Mutating a minibinder against an archaeal MoaD family protein

Target, an archaeal MoaD family protein or one domain of it: MRVKVQLFATLRRFGKEFEVEGNSLEEILKKLAERLGEEFYREIFDENGKIRSDRIITVDGRNIKDERPKLKEGSVIAIFPPIAGG

Starting binder, 94 residues: SSEELKRIARIMQKKLNNFVKKVQENYEEMSDEDLEKMKKKAIRQVKKFVKEELEENEDSDDEFKRRVKKLGEDFPEIANDFIEFNKKRKKKQQ

Folding the sequences together gives this model.
């Protein structure tokens, strides 16, 4: 599936929008981190390689905390940073 | 202190998460004007919270105060982007 990843607020320092091909949210975000580098990786993934639970991430407008993401061709993933840069 | 800053940040994140949930639950029924009003109310509440925290921590050092103010600036930035993102999604659904 080819999807769009949109970055918001302070994450826009890495770019606003990317097209990425993948079959899961984790695969897509790992591929994007390979392109964008270690600083972006640390924004998204914790020290155990898991997507950080304190990020607001939506798939087609639905928060991944509320339901399992359903990716399809042309899906839009939106990522917002946390409050408190710590 | 570092622990006070962490507590304030967690409260601010919770406020953001609640705002996001309210928008997501209601955006299909809300006009763009309604979304703006919800955003402005949330930002007003956060500004009040930050003011109160700065008053309660008046004796804290300048770096602590700067970071608390920064948290108060981060919330509107994220809220603005989130609202604009949802406005665009509404238009695509029509």

The binder uses helices 1 and 3 to cover target strand residues Ile56, Ala78 and Phe80, the loops around Phe8 and Gly61, and the C-terminal tail around Ile83. Every structure and every change in binding described here comes from computation, with no measurement to confirm it. All mutations are in the binder, and each mutant is built on and compared with the current lead, initially the starting design.

1. What happens with Q13N, I78V and D81F together? Gln13 hydrogen-bonds to the target's Ile83 backbone, Ile78 touches target Phe80 and Pro81, and Asp81 bonds to the target's Ala9 backbone and pairs with its Arg12. Prediction: a large loss. The model cannot place this mutant reliably, so there are no new contacts to read. Phenylalanine can make neither of Asp81's polar interactions, a plausible cause among three simultaneous changes.

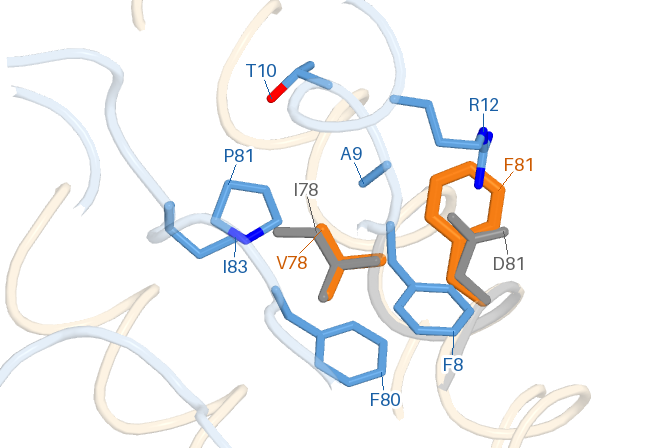
D81F and I78V, overlaid on the earlier pose near target Phe8, Arg12 and Phe80, with old side chains gray, new ones orange and target residues blue. Throughout, dashed lines are the polar contacts of just the one model drawn; only those that persist from model to model count as bonds in the text.

2. How do A9M, Q24L and R89Y fare? Binder Ala9 grazes the target's tail, while Gln24 and Arg89 hydrogen-bond to the backbone of target Gly61 and Asp60, respectively. Prediction: the modelled interface deteriorates. Met9 reaches target Ala84 and Tyr89 keeps the Asp60 bond, but Leu24 merely rests against target Asn63, and Gln13 loosens against target Ile83. The added nonpolar contact may not repay these losses.

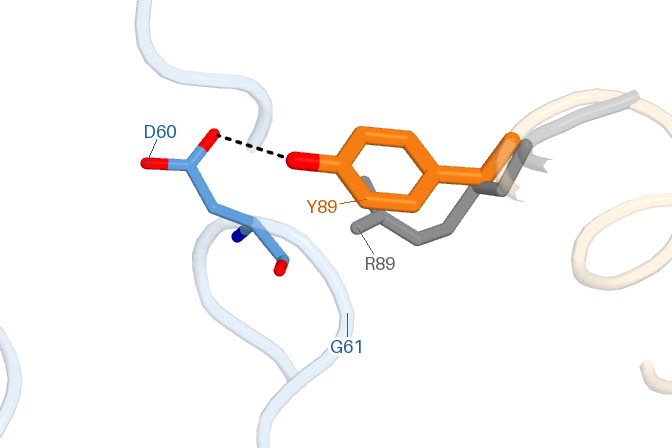
R89Y beside target Asp60 and Gly61.

3. What about Q13N with D74Q? Gln13 lies against target Pro82 and Ile83, bonding to the latter's backbone, and Asp74 only brushes target Ile83 and Ala84. Prediction: a gain, and this mutant becomes the current lead. Asn13 preserves the Ile83 bond, while Gln74 contacts Ile83 and bonds to the target's Ala84 backbone. A longer, neutral amide probably suits that exposed backbone better than a carboxylate, though the mutations share the credit. Evidently Q13N need not cause the trouble seen in mutant 1.

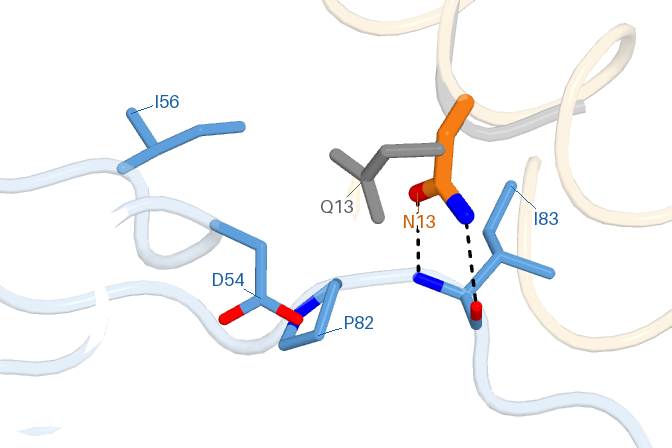
Q13N among target Ile56, Pro82 and Ile83.

4. What follows from Q74F and E77F? Gln74 has its bond to target Ala84, and Glu77 lies against target Ala9. Prediction: the pair greatly impairs binding. Phe74 still touches target Ile83 and Phe77 adds target Thr10, but the Ala84 bond is gone, and binder Arg89 lets go of target Asp60. Aromatic surface seems a poor substitute for hydrogen bonds here.

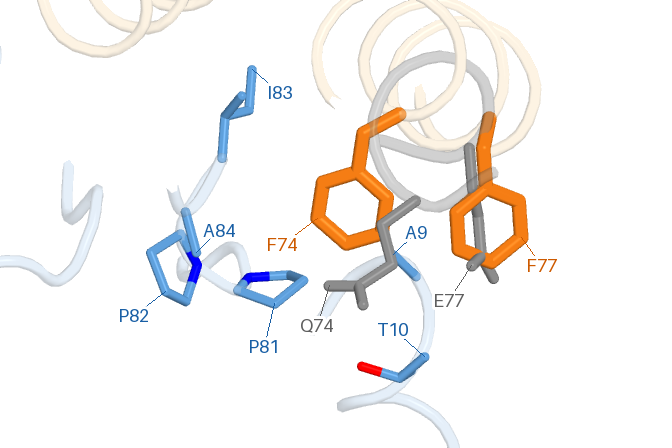
Q74F and E77F with target Ala9, Thr10, Ile83 and Ala84.

5. Where do Q24D and F82Y take us? Gln24 bonds to the target's Gly61 backbone, and Phe82 rests on target Phe80. Prediction: neutral, so the lead is unchanged. Tyr82 keeps the ring contact. Asp24 gives up the bond and sits near the like charge of target Asp66, and binder Arg89 loosens against target Asp60. Either these changes cost little or the tyrosine offsets them.

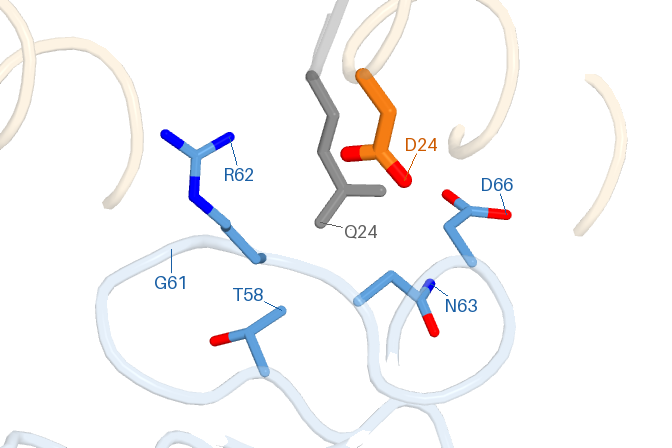
Q24D near target Gly61, Asn63 and Asp66.

6. What do M12L and F85H do? Met12 touches target Ile83, and Phe85 covers target Phe8, Ala78 and Phe80. Prediction: binding strengthens, and both mutations enter the current lead. Leu12 and His85 keep the same partners, so the contacts do not explain the gain. Leucine is less flexible than methionine, and histidine offers a smaller, more polar ring; either might fit better.

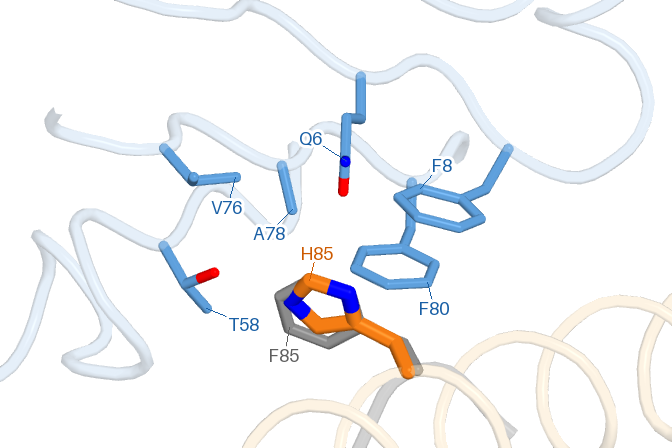
F85H facing target Phe8, Ala78 and Phe80.

7. And L71V with H85Q? In the current lead, Leu71 runs along the target's tail from Ile83 to Gly86, and His85 spans target Phe8, Ala78 and Phe80. Prediction: strongly deleterious. Of those target partners, Val71 retains only Gly85 and Gln85 only Phe8, while binder Arg67 leaves Gly86. Valine probably lacks the reach, and glutamine the flat ring, to cover these surfaces.

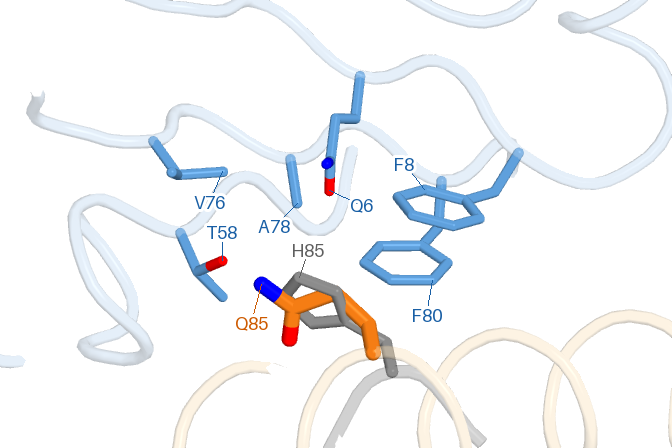
H85Q with target Phe8, Ala78 and Phe80.

8. What is the effect of L12Y, L71F and F82S? Both leucines touch target Ile83, and Phe82 meets target Phe80. Prediction: binding weakens sharply. No dependable bound arrangement emerges. Crowding around Ile83 or removal of the ring beside Phe80 could be responsible, but this mutant cannot distinguish them.

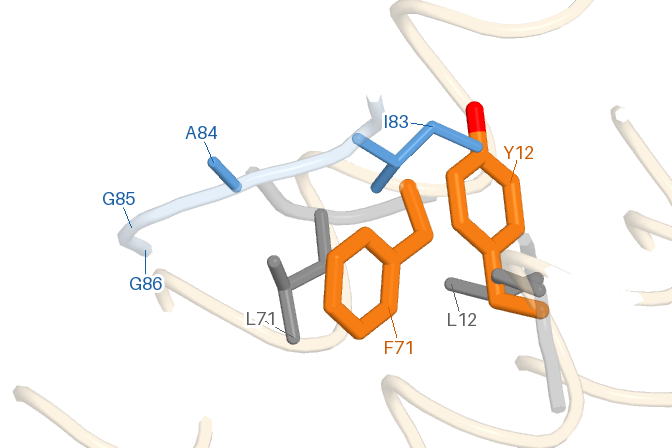
L71F and L12Y, overlaid on the earlier pose beside target Ile83 through Gly86.

9. How does the interface respond to A9Y and V20S? Binder Ala9 skims target Ile83, and Val20 sits against target Ile56. Prediction: a loss. Tyr9 makes only glancing contact with the target's tail, Ser20 hardly reaches Ile56, and binder Arg67 leaves target Gly86. The bulky tyrosine may disturb the tail, or serine may offer too little nonpolar surface.

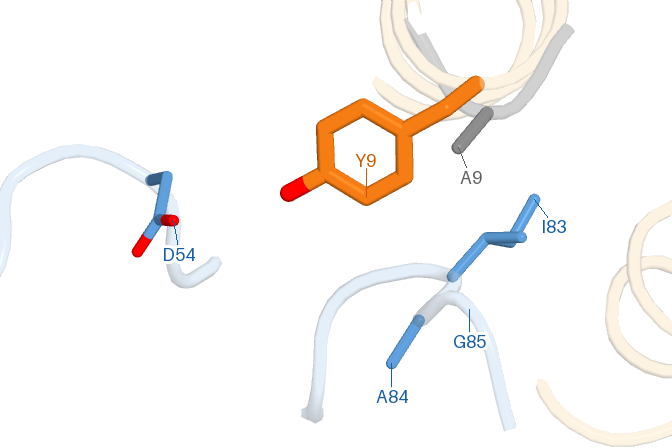
A9Y near target Ile83, Ala84 and Gly85.

10. What comes of L12M and Q74Y? Leu12 and Gln74 both contact target Ile83, and Gln74 also bonds to target Ala84. Prediction: the modelled interface deteriorates severely. Both replacements still touch Ile83, but the Ala84 bond disappears, as does binder Arg67's contact with target Gly86. Methionine already served in earlier leads, so suspicion falls mainly on the ring at 74, echoing mutant 4.

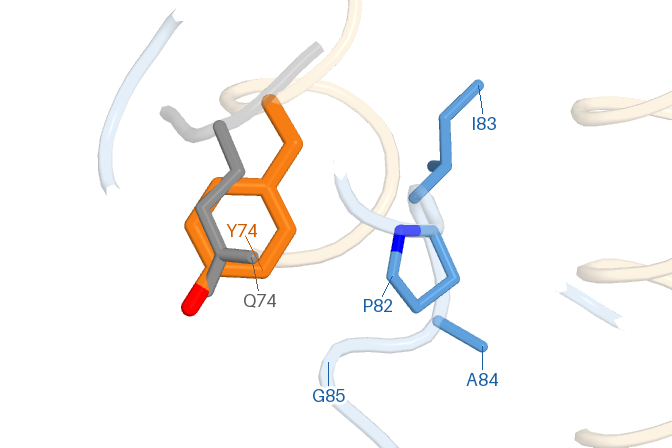
Q74Y beside target Ile83 and Ala84.

11. How do V20T and F75Y compare with the current lead? Val20 contacts target Ile56, and Phe75 contacts target Ile83. Prediction: essentially no change, and neither is kept. Tyr75 maintains its contact, while Thr20 only grazes Ile56. Close contact at 20 therefore seems dispensable, suggesting that mutant 9 suffered from Tyr9 or from serine's lack of a branched shape.

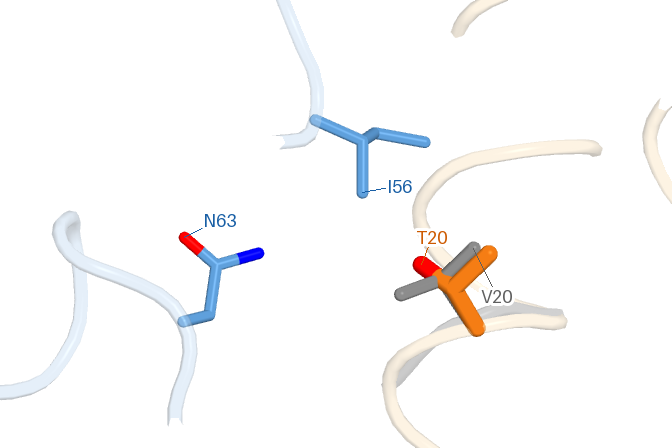
V20T near target Ile56 and Asn63.

12. What happens with L16N and F82D? Leu16 bridges target Ile56 and Ile83, and Phe82 lies on target Phe80. Prediction: a large loss. The binder shifts position, Asn16 has no consistent partner, and Asp82 scarcely meets Phe80. Binder Ile78 and His85 also lose target Phe80 and Ala78, respectively. Small polar side chains probably cannot hold this hydrophobic center together.

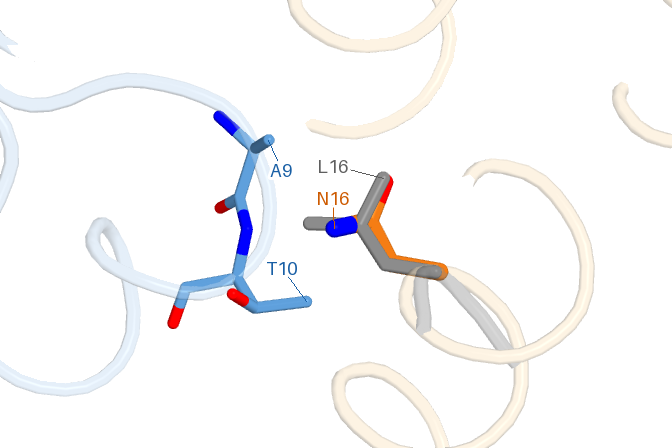
L16N, with the old binder overlaid on the new pose and target Ala9 and Thr10 drawn.

13. What about R67F and L71Y? Arg67 touches target Gly86, and Leu71 follows the target's tail from Ile83 to Gly86. Prediction: neutral, and the current lead stays. Phe67 makes no lasting contact, while Tyr71 keeps Ile83 and Ala84 but not the glycines. The tail's tip appears to matter little, and a ring at 71 is tolerable, making Phe71 a less likely culprit in mutant 8.

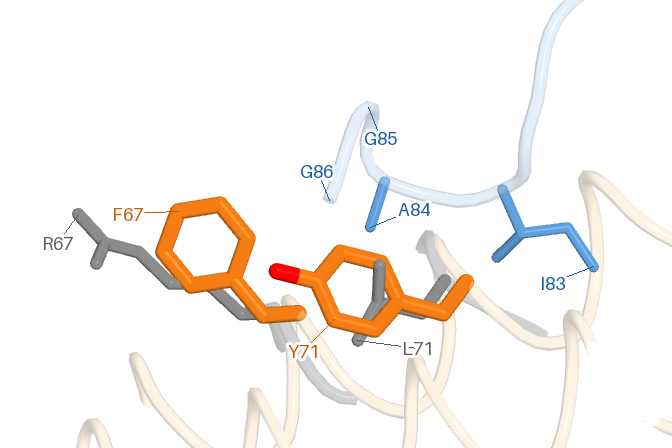
L71Y and R67F alongside target Ile83 through Gly86.

14. How do K70L and D81N fare? Lys70 touches target Gly86. Asp81 contacts target Phe8 and Phe80, bonds to the target's Ala9 backbone and forms a salt bridge with its Arg12. Prediction: the pair impairs binding. Asn81 keeps everything except the salt bridge, while Leu70 and binder Arg67 both lose Gly86. Since mutant 13 gave up Gly86 without penalty, the missing charge is the likelier cause.

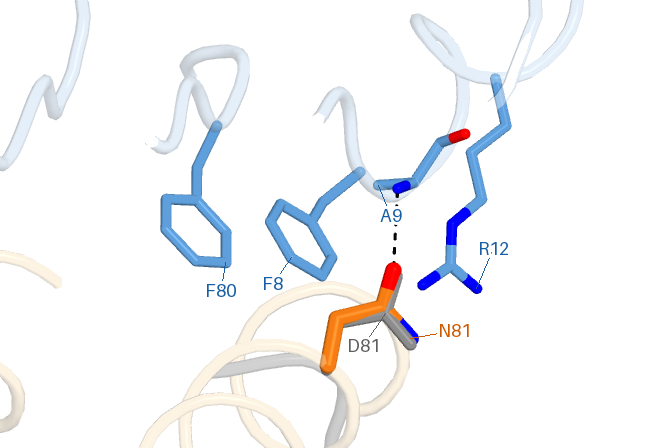
D81N with target Phe8, Ala9, Arg12 and Phe80.

15. What do L16I and Q74K bring? Leu16 touches target Ile56 and Ile83, and Gln74 bonds to the target's Ala84 backbone. Prediction: binding is much weaker. Ile16 keeps both partners, but Lys74 bonds to the Ile83 backbone instead. Binder Ala9 gains target Ala84, while Leu71 and Arg67 lose target Gly85 and Gly86, respectively. The switched bond may reposition the tail, although isoleucine's different branching could contribute.

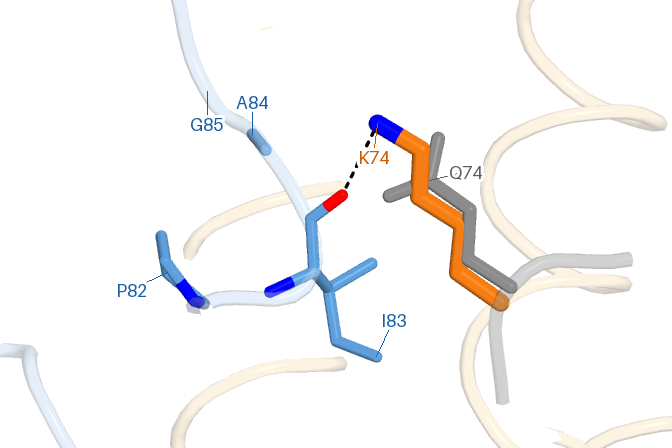
Q74K beside target Pro82, Ile83 and Ala84.

16. What is the result of F82Y, N86M and Q93S? Phe82 rests on target Phe80, whereas Asn86 and Gln93 have no persistent target partners. Prediction: beneficial, and all three pass into the current lead. Tyr82 keeps Phe80, Met86 reaches target Gly61, and Ser93 stays clear. Binder Gln24 gains a backbone bond to target Asn63, though Arg89 loses its bond to target Asp60. F82Y was part of neutral mutant 5, so methionine's reach is an attractive explanation, but it is not isolated.

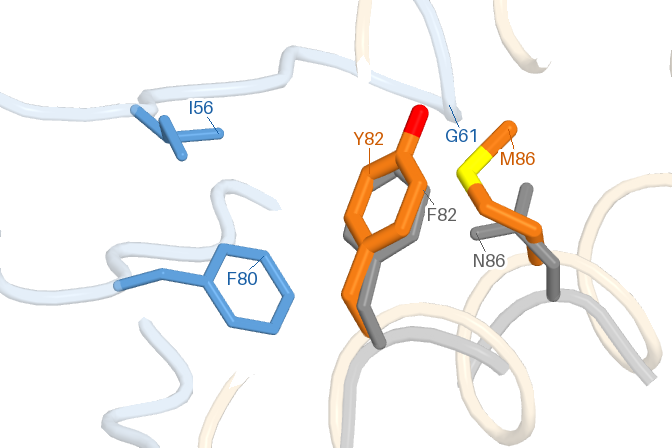
F82Y and N86M with target Ile56, Gly61 and Phe80.

17. What follows from N13V and D81T? Asn13 bonds to the target's Ile83 backbone, and Asp81 engages target Ala9 and Arg12. Prediction: strongly deleterious. Val13 and Thr81 keep their nonpolar contacts but lose all those polar interactions. Binder Arg89 regains its bond to target Asp60, while Gln24 loses its bond to target Gly61 and Arg67 leaves target Gly86. Filling the space apparently cannot replace the polar pairing.

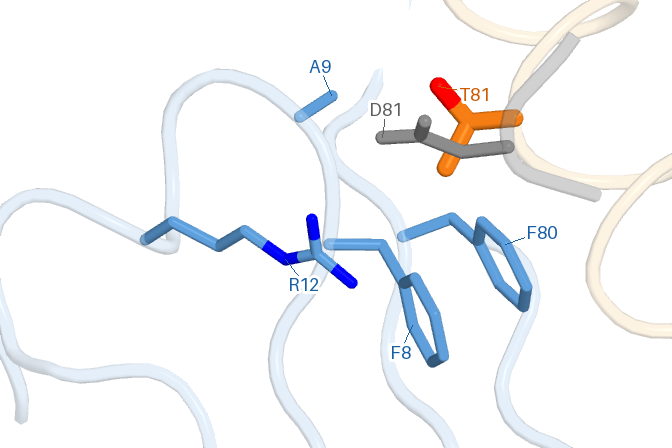
D81T with target Phe8, Ala9, Arg12 and Phe80.

The best design overall is mutant 16, carrying M12L, Q13N, D74Q, F82Y, F85H, N86M and Q93S. Its interface is modelled with confidence, and it is predicted to bind far better than the starting design.

Final binder: SSEELKRIARILNKKLNNFVKKVQENYEEMSDEDLEKMKKKAIRQVKKFVKEELEENEDSDDEFKRRVKKLGEQFPEIANDYIEHMKKRKKKSQ

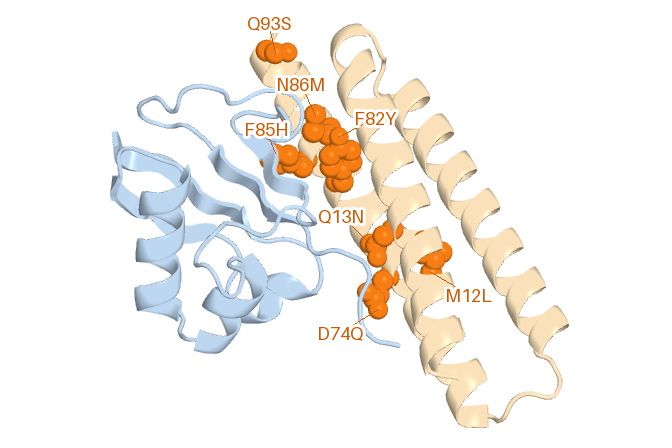
The final complex, with the target pale blue, the binder pale orange and side chains that differ from the start shown as orange spheres.

What does this target want from a binder? The predictions favor nonpolar cover for target Ile83 and Ile56, supplied by binder Leu12, Leu16, Leu71 and Phe75, with some room for tyrosine at 71 or 75. They also favor rings at binder positions 82 and 85, here tyrosine and histidine, against the target's Phe8, Ala78 and Phe80 surface.

Around these patches, the predictions favor well-placed polar groups: binder Asn13 and Gln74 for the target's Ile83 and Ala84 backbone, and a negative Asp81 for its Ala9 backbone and Arg12. Binder Gln24, Met86 and Arg89 line the target's Gly61 loop, and Glu28 pairs with its Arg62, though the evidence for each is thinner.

Because mutations always came in groups, the cautions are inferences. The predictions disfavor rings or lysine at binder position 74, loss of the charge at 81, small polar residues at 16 or 82, and shortening 71 or removing the ring at 85.